# Designing an antibody against sulfur carrier protein ThiS

Target, ThiS from Actinomycetes: MTIEVNGTEREVPDGATVADVLAALALPTSGTAVALNGQVVPRNAHAATVVPAWARLEVLTAVQGG

Starting antibody Fv, with heavy and light chains each numbered sequentially: VH: QVQLVQSGAEVKKPGSSVKVSCKASGYNFNYYPIHWVRQAPGQGLEWMGIISPGFGNTYYNQRFKGRVTITADESTSTAYMELSSLRSEDTAVYYCARAEFLGQALSYWGQGTLVTVSS VL: DIVMTQTPLSLSVTPGQPASISCRSSQSLPDEESQQGFHWYLQKPGQSPQLLIYKASNRASGVPDRFSGSGSGTDFTLKISRVEAEDVGVYYCMQYPDALSTFGQGTKLEIK

Co-folded model of the target and the binder:
């Protein structure tokens, strides 16, 4: 399925969670803020939140080496 | 088909550095993280770190205390792991592996690169 | 750092008999989160590791039905219903929480 991460389209498997997407970016759940279709996904919900097709993910991190 | 091909075996002196390459093919290099895992002779697997090639983000096992640097070259679809200040305990087979999206399961592994550190 | 503790460290099994390998994580996570990044690998002699079970209970492609995984929280189990000669090797658990991965120390399976 297709999703958008920070304005860039990406193909991800059906059933991927917010945590899966963060892991694919080599980003930790801690220190990373996520909004899914304009709604904040709290850190403790990243592993349980399934990303729907055509979703917009906005990912912000304060502490990254890149 | 997904394939990870690593550089050849190396023999190094203590105090030097080694840089192992991992050339990926058969998929979009920027979409999947590369993990580095090593295995000392007769020992278990030890996770070293991860890179997201498209984003450049890295994360390292603290046990290496800044001695490991992982990089990626998007234009050649190649990941690199550099280990500095080598000691005899760093003698190991070094693997690269491609992670799946679902839970970072390591489905594809390189053939391994033996690095021998001896005086 | 997370420590993954496997028991036993060595198994010797008569062909056709069951085997069970346990893995305990030092990190306490909610059940769903604990399973999300938990995987089992087999390294056959002279080979690179291969994925057996992903997300605690899902068999990887080409893995026979005799392999099953279960568990959540801190305690996970790999079961082989009937051990065959091709199952020889070292079994590793792995957990990937929050960008960090850790392997268990391994369980060597041999045929009696």
């Amino acid at each position: 399925m297709t999703i958008e991460v920070n304005g860039t389209e990406r193909e991800v498997p059906d059933g991927a969670t917010v945590a899966d997407v963060l892991a694919a970016l080599a980003l930790p759940t801690s220190g990373t803020a996520v909004a899914l279709n304009g709604q904040v996904v709290p850190r403790n919900a990243h592993a349980a939140t399934v990303v729907p097709a055509w979703a917009r993910l906005e990912v912000l991190t304060a502490v990254q080496g890149g | 088909q997904v394939q990870l091909v690593q550089s050849g075996a190396e023999v190094k002196k203590p105090g030097s550095s080694v840089k192992v390459s991992c050339k990926a093919s058969g998929y979009n290099f920027n979409y999947y993280p590369i993990h580095w895992v090593r295995q000392a002779p007769g020992q278990g697997l030890e996770w070293m770190g991860i890179i997201s090639p498209g984003f450049g983000n890295t994360y390292y096992n603290q046990r290496f205390k800044g001695r490991v640097t992982i990089t990626a070259d998007e234009s050649t679809s190649t990941a690199y792991m550099e280990l500095s200040s080598l000691r005899s305990e760093d003698t190991a087979v070094y693997y690269c592996a491609r992670a799946e999206f679902l839970g970072q399961a390591l489905s594809y592994w390189g053939q391994g690169t033996l690095v021998t550190v001896s005086s | 750092d997370i420590v993954m503790t496997q028991t036993p460290l060595s198994l010797s099994v008569t062909p056709g008999q069951p085997a069970s390998i346990s893995c305990r994580s030092s990190q306490s996570l909610p059940d769903e989160e604990s399973q999300q990044g938990f995987h089992w690998y087999l390294q056959k002699p002279g080979q690179s590791p291969q994925l057996l079970i992903y997300k605690a209970s899902n068999r990887a492609s080409g893995v026979p039905d005799r392999f099953s995984g279960s568990g959540s929280g801190t305690d996970f189990t790999l079961k082989i219903s009937r051990v065959e000669a091709e199952d020889v090797g070292v079994y590793y658990c792995m957990q990937y929480p929050d960008a960090l991965s850790t392997f268990g120390q391994g369980t060597k399976l041999e045929i009696k």

Every structure and binding effect described here comes from computation, not experiment.

## 1. Heavy Y32I + F55R

Heavy Tyr32 has no stable target contact, while heavy Phe55 rests against target Leu25. Does this variant at least match its parent, the starting design?

Prediction: No, it falls short. No reliable binding pose emerges, so the cause is uncertain, though charged arginine may be a poor partner for leucine.

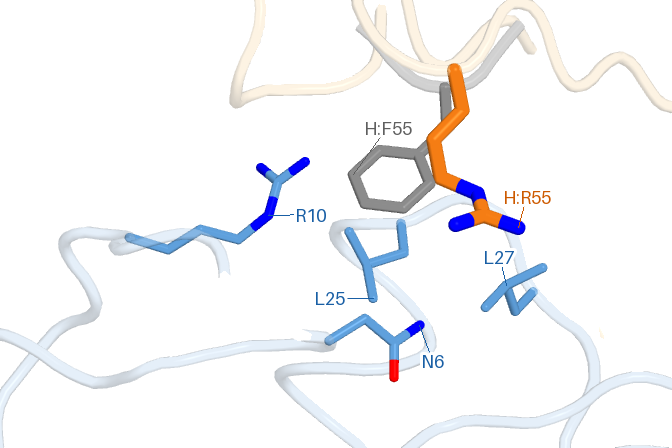
Heavy F55R near target Arg10, Leu25 and Leu27, with the old side chain gray, the new one orange and target residues blue. Dashes in these pictures mark polar contacts in a single prediction; the text counts only contacts that most of the models share.

## 2. Heavy P33F + F101N

Heavy Pro33 touches target Ala24, and heavy Phe101 spans target Val12, Pro13, Asp20, Val21 and Ala24. Would these substitutions strengthen the grip?

Prediction: No, they weaken it greatly, and the complex cannot be modelled with confidence. Small, polar asparagine may leave a largely nonpolar patch uncovered, or the new phenylalanine may crowd the target helix.

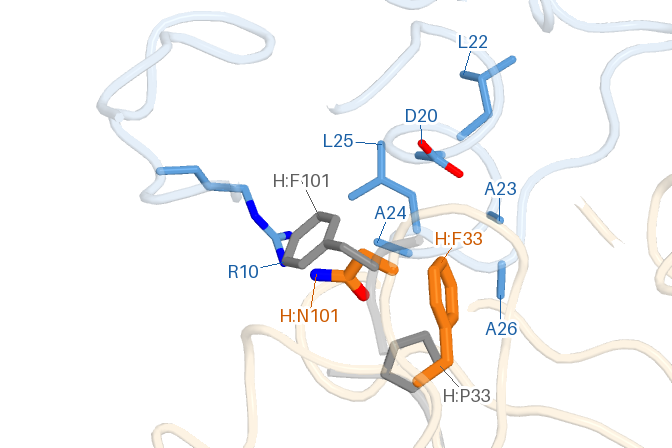
Heavy P33F + F101N, overlaid on the parent's pose near target Asp20, Ala23 and Ala24.

## 3. Heavy I50N + I51F

Heavy Ile50 lies against target Ala26, while heavy Ile51 makes no consistent contact. How do these substitutions alter binding?

Prediction: They leave it about the same, and the parent stays. Heavy Asn50 only grazes target Ala26, and heavy Phe51 remains unengaged. The pose shifts, with heavy Tyr31 taking over target Val12 and Pro13 from heavy Phe101, so gains may offset losses.

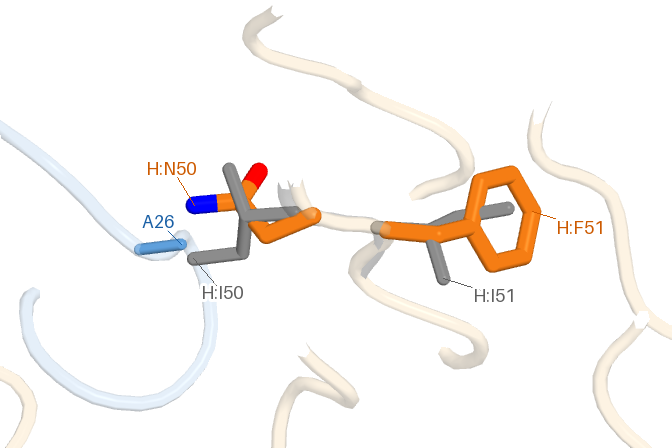
Heavy I50N + I51F near target Ala26, with the parent overlaid on the variant's pose.

## 4. Heavy P33T + Q104M

Heavy Pro33 and Gln104 meet the target helix at Ala24 and Ala23, respectively. Does replacing them affect binding?

Prediction: It seems to: binding improves greatly, and this variant becomes the parent. Heavy Thr33 keeps target Ala24, heavy Met104 covers both alanines, and heavy Leu102 gains target Pro13. Flexible, nonpolar methionine plausibly suits alanine methyl groups better than glutamine does, although either substitution could be responsible.

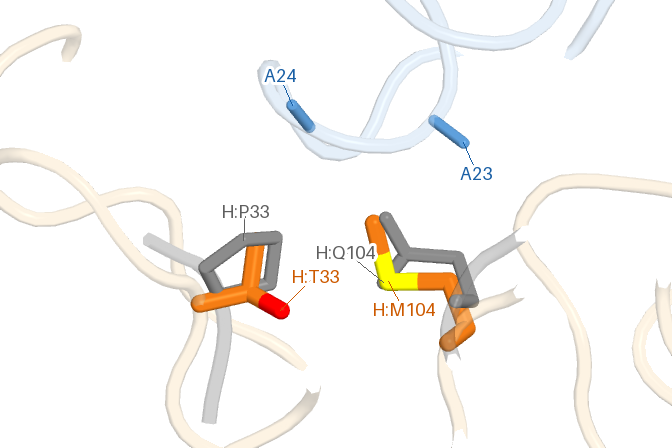
Heavy P33T + Q104M beside target Ala23 and Ala24.

## 5. Heavy F55Y + light Q35L

In this parent, heavy Phe55 contacts target Val5 and Leu25, while light Gln35 has no regular partner. Is the pair favourable or unfavourable for binding?

Prediction: Strongly unfavourable. Heavy Tyr55 keeps target Leu25 but loses Val5, heavy Asn57 loses target Leu27, and light Leu35 makes no lasting contact. The added hydroxyl may fit this nonpolar patch poorly, but its effect is not isolated.

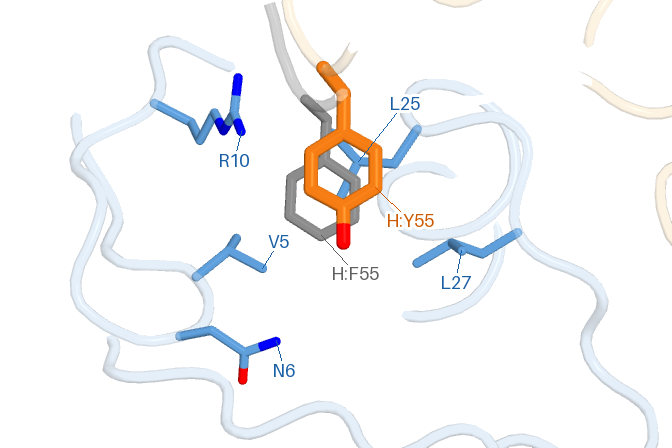
Heavy F55Y near target Val5, Leu25 and Leu27.

## 6. Heavy T33S + light Q36H

Heavy Thr33 sits against target Ala24, and light Gln36 has no stable contact in this parent. Does the variant outperform the parent?

Prediction: No, it underperforms badly. Light His36 hydrogen-bonds to target Asp20, but heavy Ser33 only brushes target Ala23 and Ala24, and some contacts with target Arg10, Leu27 and Pro28 disappear. Losing threonine's methyl group may loosen the fit.

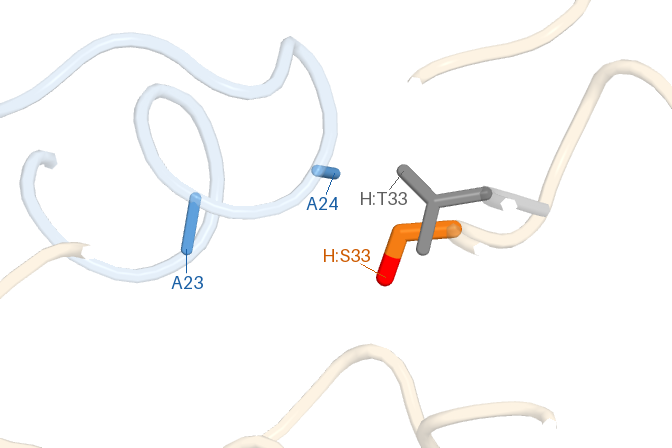
Heavy T33S beside target Ala23 and Ala24.

## 7. Heavy L102H + light Y96K

Heavy Leu102 touches target Pro13, Ala16 and Asp20, while light Tyr96 covers target Ala23. Is this variant at least as good as the parent?

Prediction: No, it falls far short. Heavy His102 hydrogen-bonds to target Asp20 but gives up Pro13 and Ala16, and light Lys96 scarcely reaches target Ala23. The new bond probably cannot repay the lost nonpolar packing.

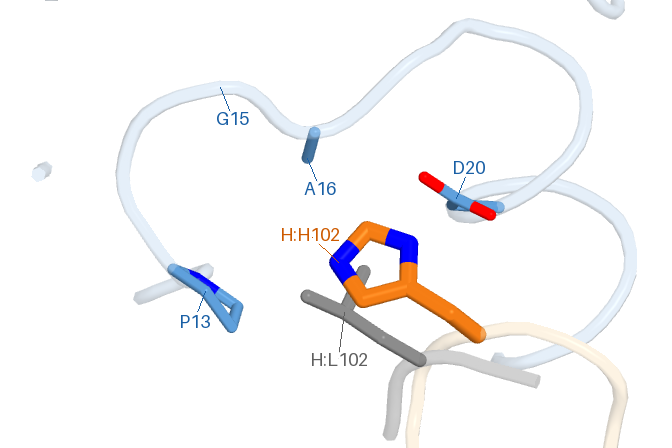
Heavy L102H near target Pro13, Ala16 and Asp20.

## 8. Heavy N30Y + light D98G

Heavy Asn30 grazes target Arg10, while light Asp98 lies against target Pro28 and hydrogen-bonds to Thr29. Would these substitutions tighten the grip?

Prediction: No, they weaken it sharply, and no dependable pose is found. Glycine has no side chain to hydrogen-bond with the target loop, a plausible cause, though the bulky tyrosine could also interfere.

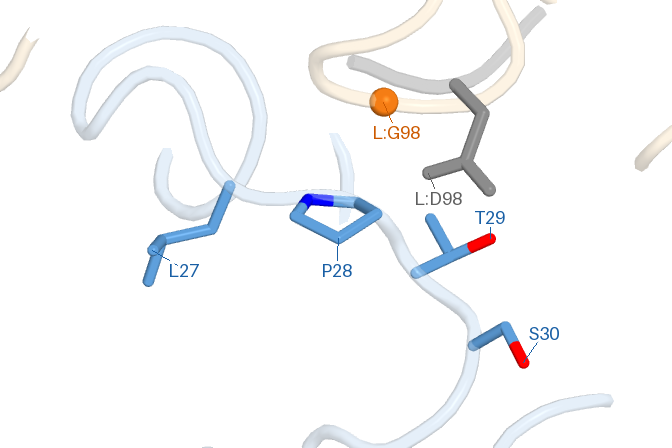
Light D98G near target Pro28, Thr29 and Ser30.

## 9. Heavy F55Y + light Q35L + light P97W

Heavy Phe55 contacts target Val5 and Leu25, while light Gln35 and Pro97 have no steady partners. How does this combination alter the interaction?

Prediction: The interaction is enhanced, and all three substitutions pass into the new parent. Heavy Tyr55 meets target Leu25 and Leu27, while light Leu35 and Trp97 remain unengaged. Only light P97W separates this from variant 5, so it makes the difference in this background. Direct contacts do not explain why, but replacing proline may reshape CDR-L3.

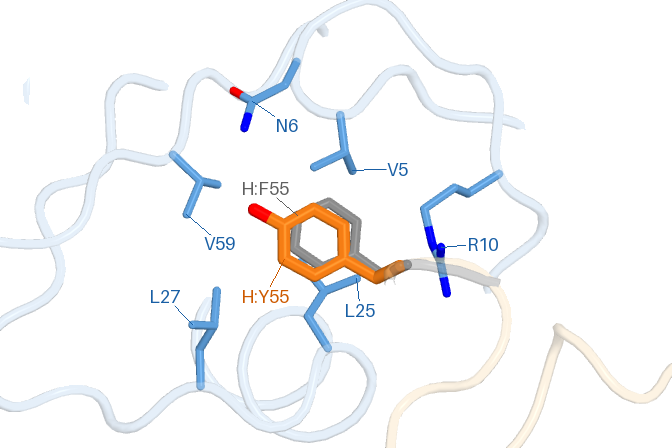
Heavy F55Y among target Val5, Leu25, Leu27 and Val59.

## 10. Heavy Y31M + light Y96R + light A99V

Heavy Tyr31 lies against target Glu11 and Val12, light Tyr96 against target Ala23, and light Ala99 against target Pro28. Does changing them affect binding?

Prediction: It appears to: binding weakens greatly. Heavy Met31 adds target Pro13 and light Val99 adds target Ala26 and Leu27, but light Arg96 hardly meets target Ala23. As in variant 7, trading that aromatic ring for a positive charge may be costly.

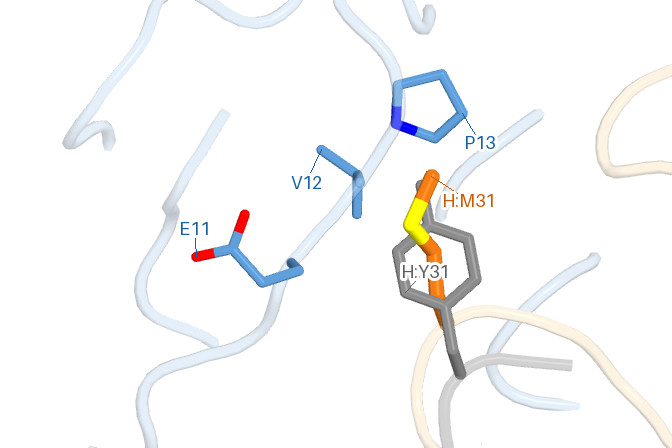
Heavy Y31M beside target Glu11, Val12 and Pro13.

## 11. Heavy G54A + F101W

Heavy Gly54 makes no consistent contact, and heavy Phe101 covers target Val12, Pro13, Asp20 and Ala24. Are these substitutions favourable or unfavourable?

Prediction: Very unfavourable. Heavy Trp101 additionally reaches target Arg10 and Val21, and heavy Ala54 brushes that arginine. However, heavy Tyr55, Asn57 and Leu102 all lose interactions, suggesting that added bulk displaces other parts of the interface.

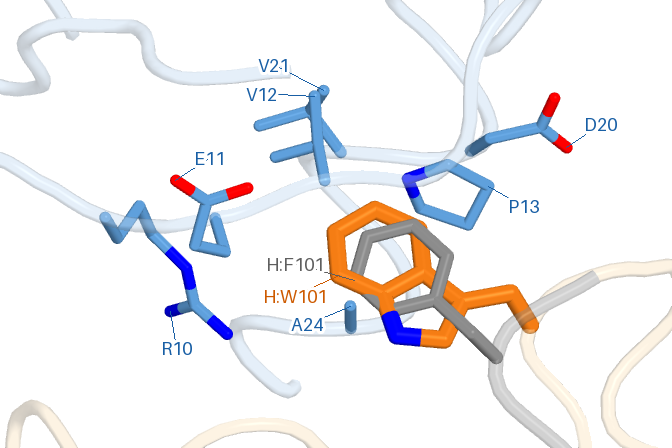
Heavy F101W near target Arg10, Val12, Pro13, Asp20, Val21 and Ala24.

## 12. Heavy N28T + light Q36S + light Y96F

Heavy Asn28 and light Gln36 lack stable contacts, while light Tyr96 rests on target Ala23. Does this variant bind better than the parent?

Prediction: No, it binds far worse. Light Phe96 still meets target Ala23 and the other positions stay unengaged, so the contacts do not explain the drop.

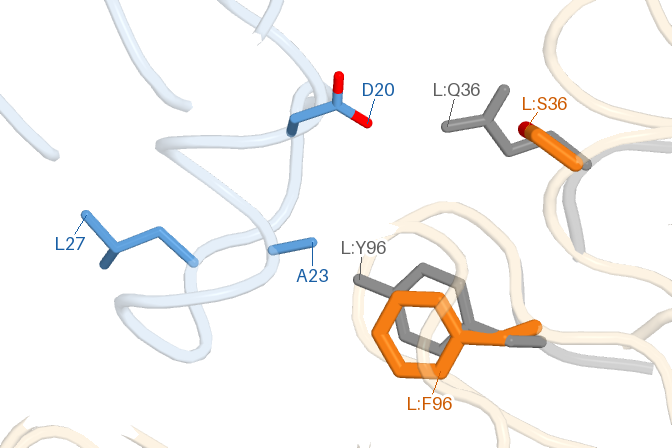
Light Q36S + Y96F near target Asp20, Ala23 and Leu27.

## 13. Heavy N57L + L102Y

Heavy Asn57 touches target Ala26 and Leu27 and hydrogen-bonds to the Ala26 backbone. Heavy Leu102 meets target Pro13 and Asp20. Does the variant at least equal the parent?

Prediction: No, it misses by a wide margin. Heavy Tyr102 gains hydrogen bonds to the target backbone at Asp14 and Ala16, but heavy Leu57 retains only target Leu27. Leucine cannot replace asparagine's side-chain hydrogen bond, a loss that may outweigh the gains.

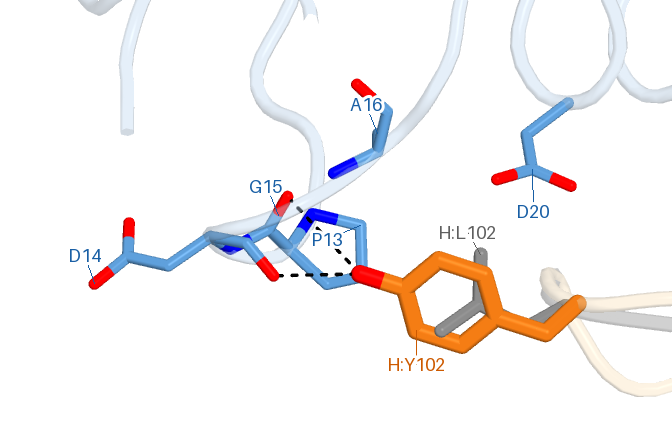
Heavy L102Y near target Pro13, Asp14, Ala16 and Asp20.

## 14. Heavy T33S + heavy Y55F + light Q36H

Heavy Thr33 touches target Ala24, heavy Tyr55 covers target Leu25 and Leu27, and light Gln36 has no regular partner. Would this combination strengthen the grip?

Prediction: No, binding stays roughly where it was, and the parent is kept. Heavy Ser33 skims target Ala24, heavy Phe55 keeps both leucines, and light His36 hydrogen-bonds to target Asp20. The same serine and histidine fare badly in variant 6, so their cost probably depends on the surrounding sequence.

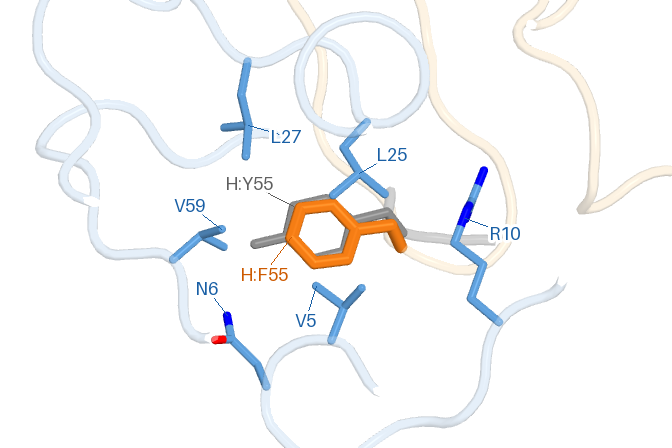
Heavy Y55F near target Val5, Leu25 and Leu27.

## 15. Light G37L + A56V

Neither light Gly37 nor light Ala56 consistently touches the target. What does enlarging them do to the interaction?

Prediction: The interaction is diminished. Neither new side chain engages the target, so contacts offer no explanation. The extra bulk might disturb the antibody's own loops.

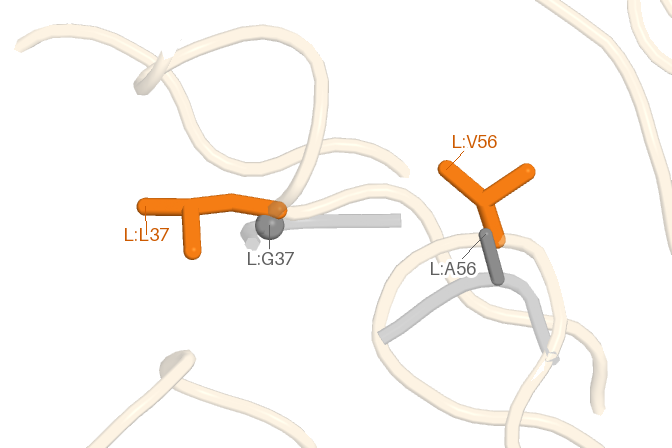
Light G37L + A56V, with no target residue near enough to draw.

## 16. Heavy I51Y + S52F

Heavy Ile51 grazes target Ala26, while heavy Ser52 touches target Leu25 and hydrogen-bonds to the Ala24 backbone. Do these substitutions affect binding?

Prediction: They seem to: binding weakens severely, and no trustworthy pose emerges. Variant 3 tolerates a ring at heavy position 51, so S52F is the likelier culprit, putting bulk where a small hydroxyl meets the target backbone.

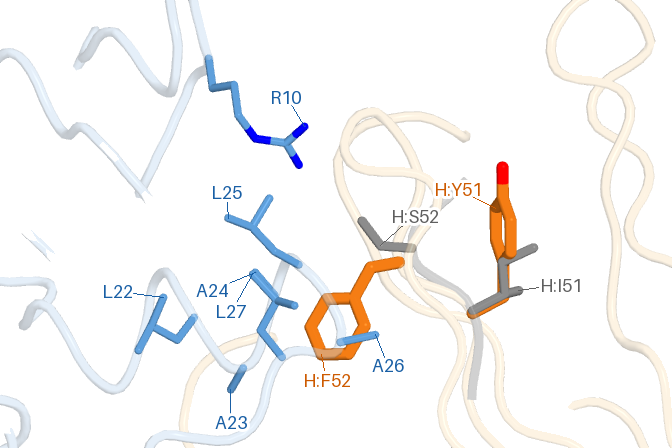
Heavy I51Y + S52F, overlaid on the parent's pose near target Ala24, Leu25 and Ala26.

## What ThiS wants from a binder

Variant 9 is the best overall and is predicted to bind far better than the start. It carries heavy P33T + F55Y + Q104M and light Q35L + P97W.

Final sequence: VH: QVQLVQSGAEVKKPGSSVKVSCKASGYNFNYYTIHWVRQAPGQGLEWMGIISPGYGNTYYNQRFKGRVTITADESTSTAYMELSSLRSEDTAVYYCARAEFLGMALSYWGQGTLVTVSS VL: DIVMTQTPLSLSVTPGQPASISCRSSQSLPDEESLQGFHWYLQKPGQSPQLLIYKASNRASGVPDRFSGSGSGTDFTLKISRVEAEDVGVYYCMQYWDALSTFGQGTKLEIK

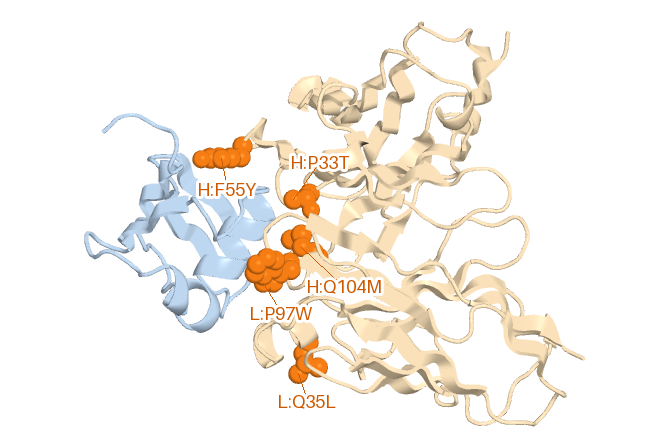
The whole final complex, with the target pale blue, the binder pale orange and the substituted side chains as orange spheres.

The predictions favor largely nonpolar cover for the target helix from Asp20 to Leu25 and its neighbours. That means phenylalanine at heavy 101, leucine at heavy 102, threonine at heavy 33 paired with methionine at heavy 104, an aromatic ring at heavy 55, and tyrosine at light 96. Tryptophan at light 97 appears to help indirectly.

They also favor compact polar side chains where the target backbone is accessible: heavy Ser52 at target Ala24, heavy Asn57 at target Ala26, and light Asp98 at target Thr29 and Ser30.

They disfavor positive charge at heavy 55 or light 96, large rings at heavy 33 or 52, and new contacts bought at the expense of existing packing or backbone hydrogen bonds. Because the substitutions come in combinations, most of these single-position preferences remain inferences.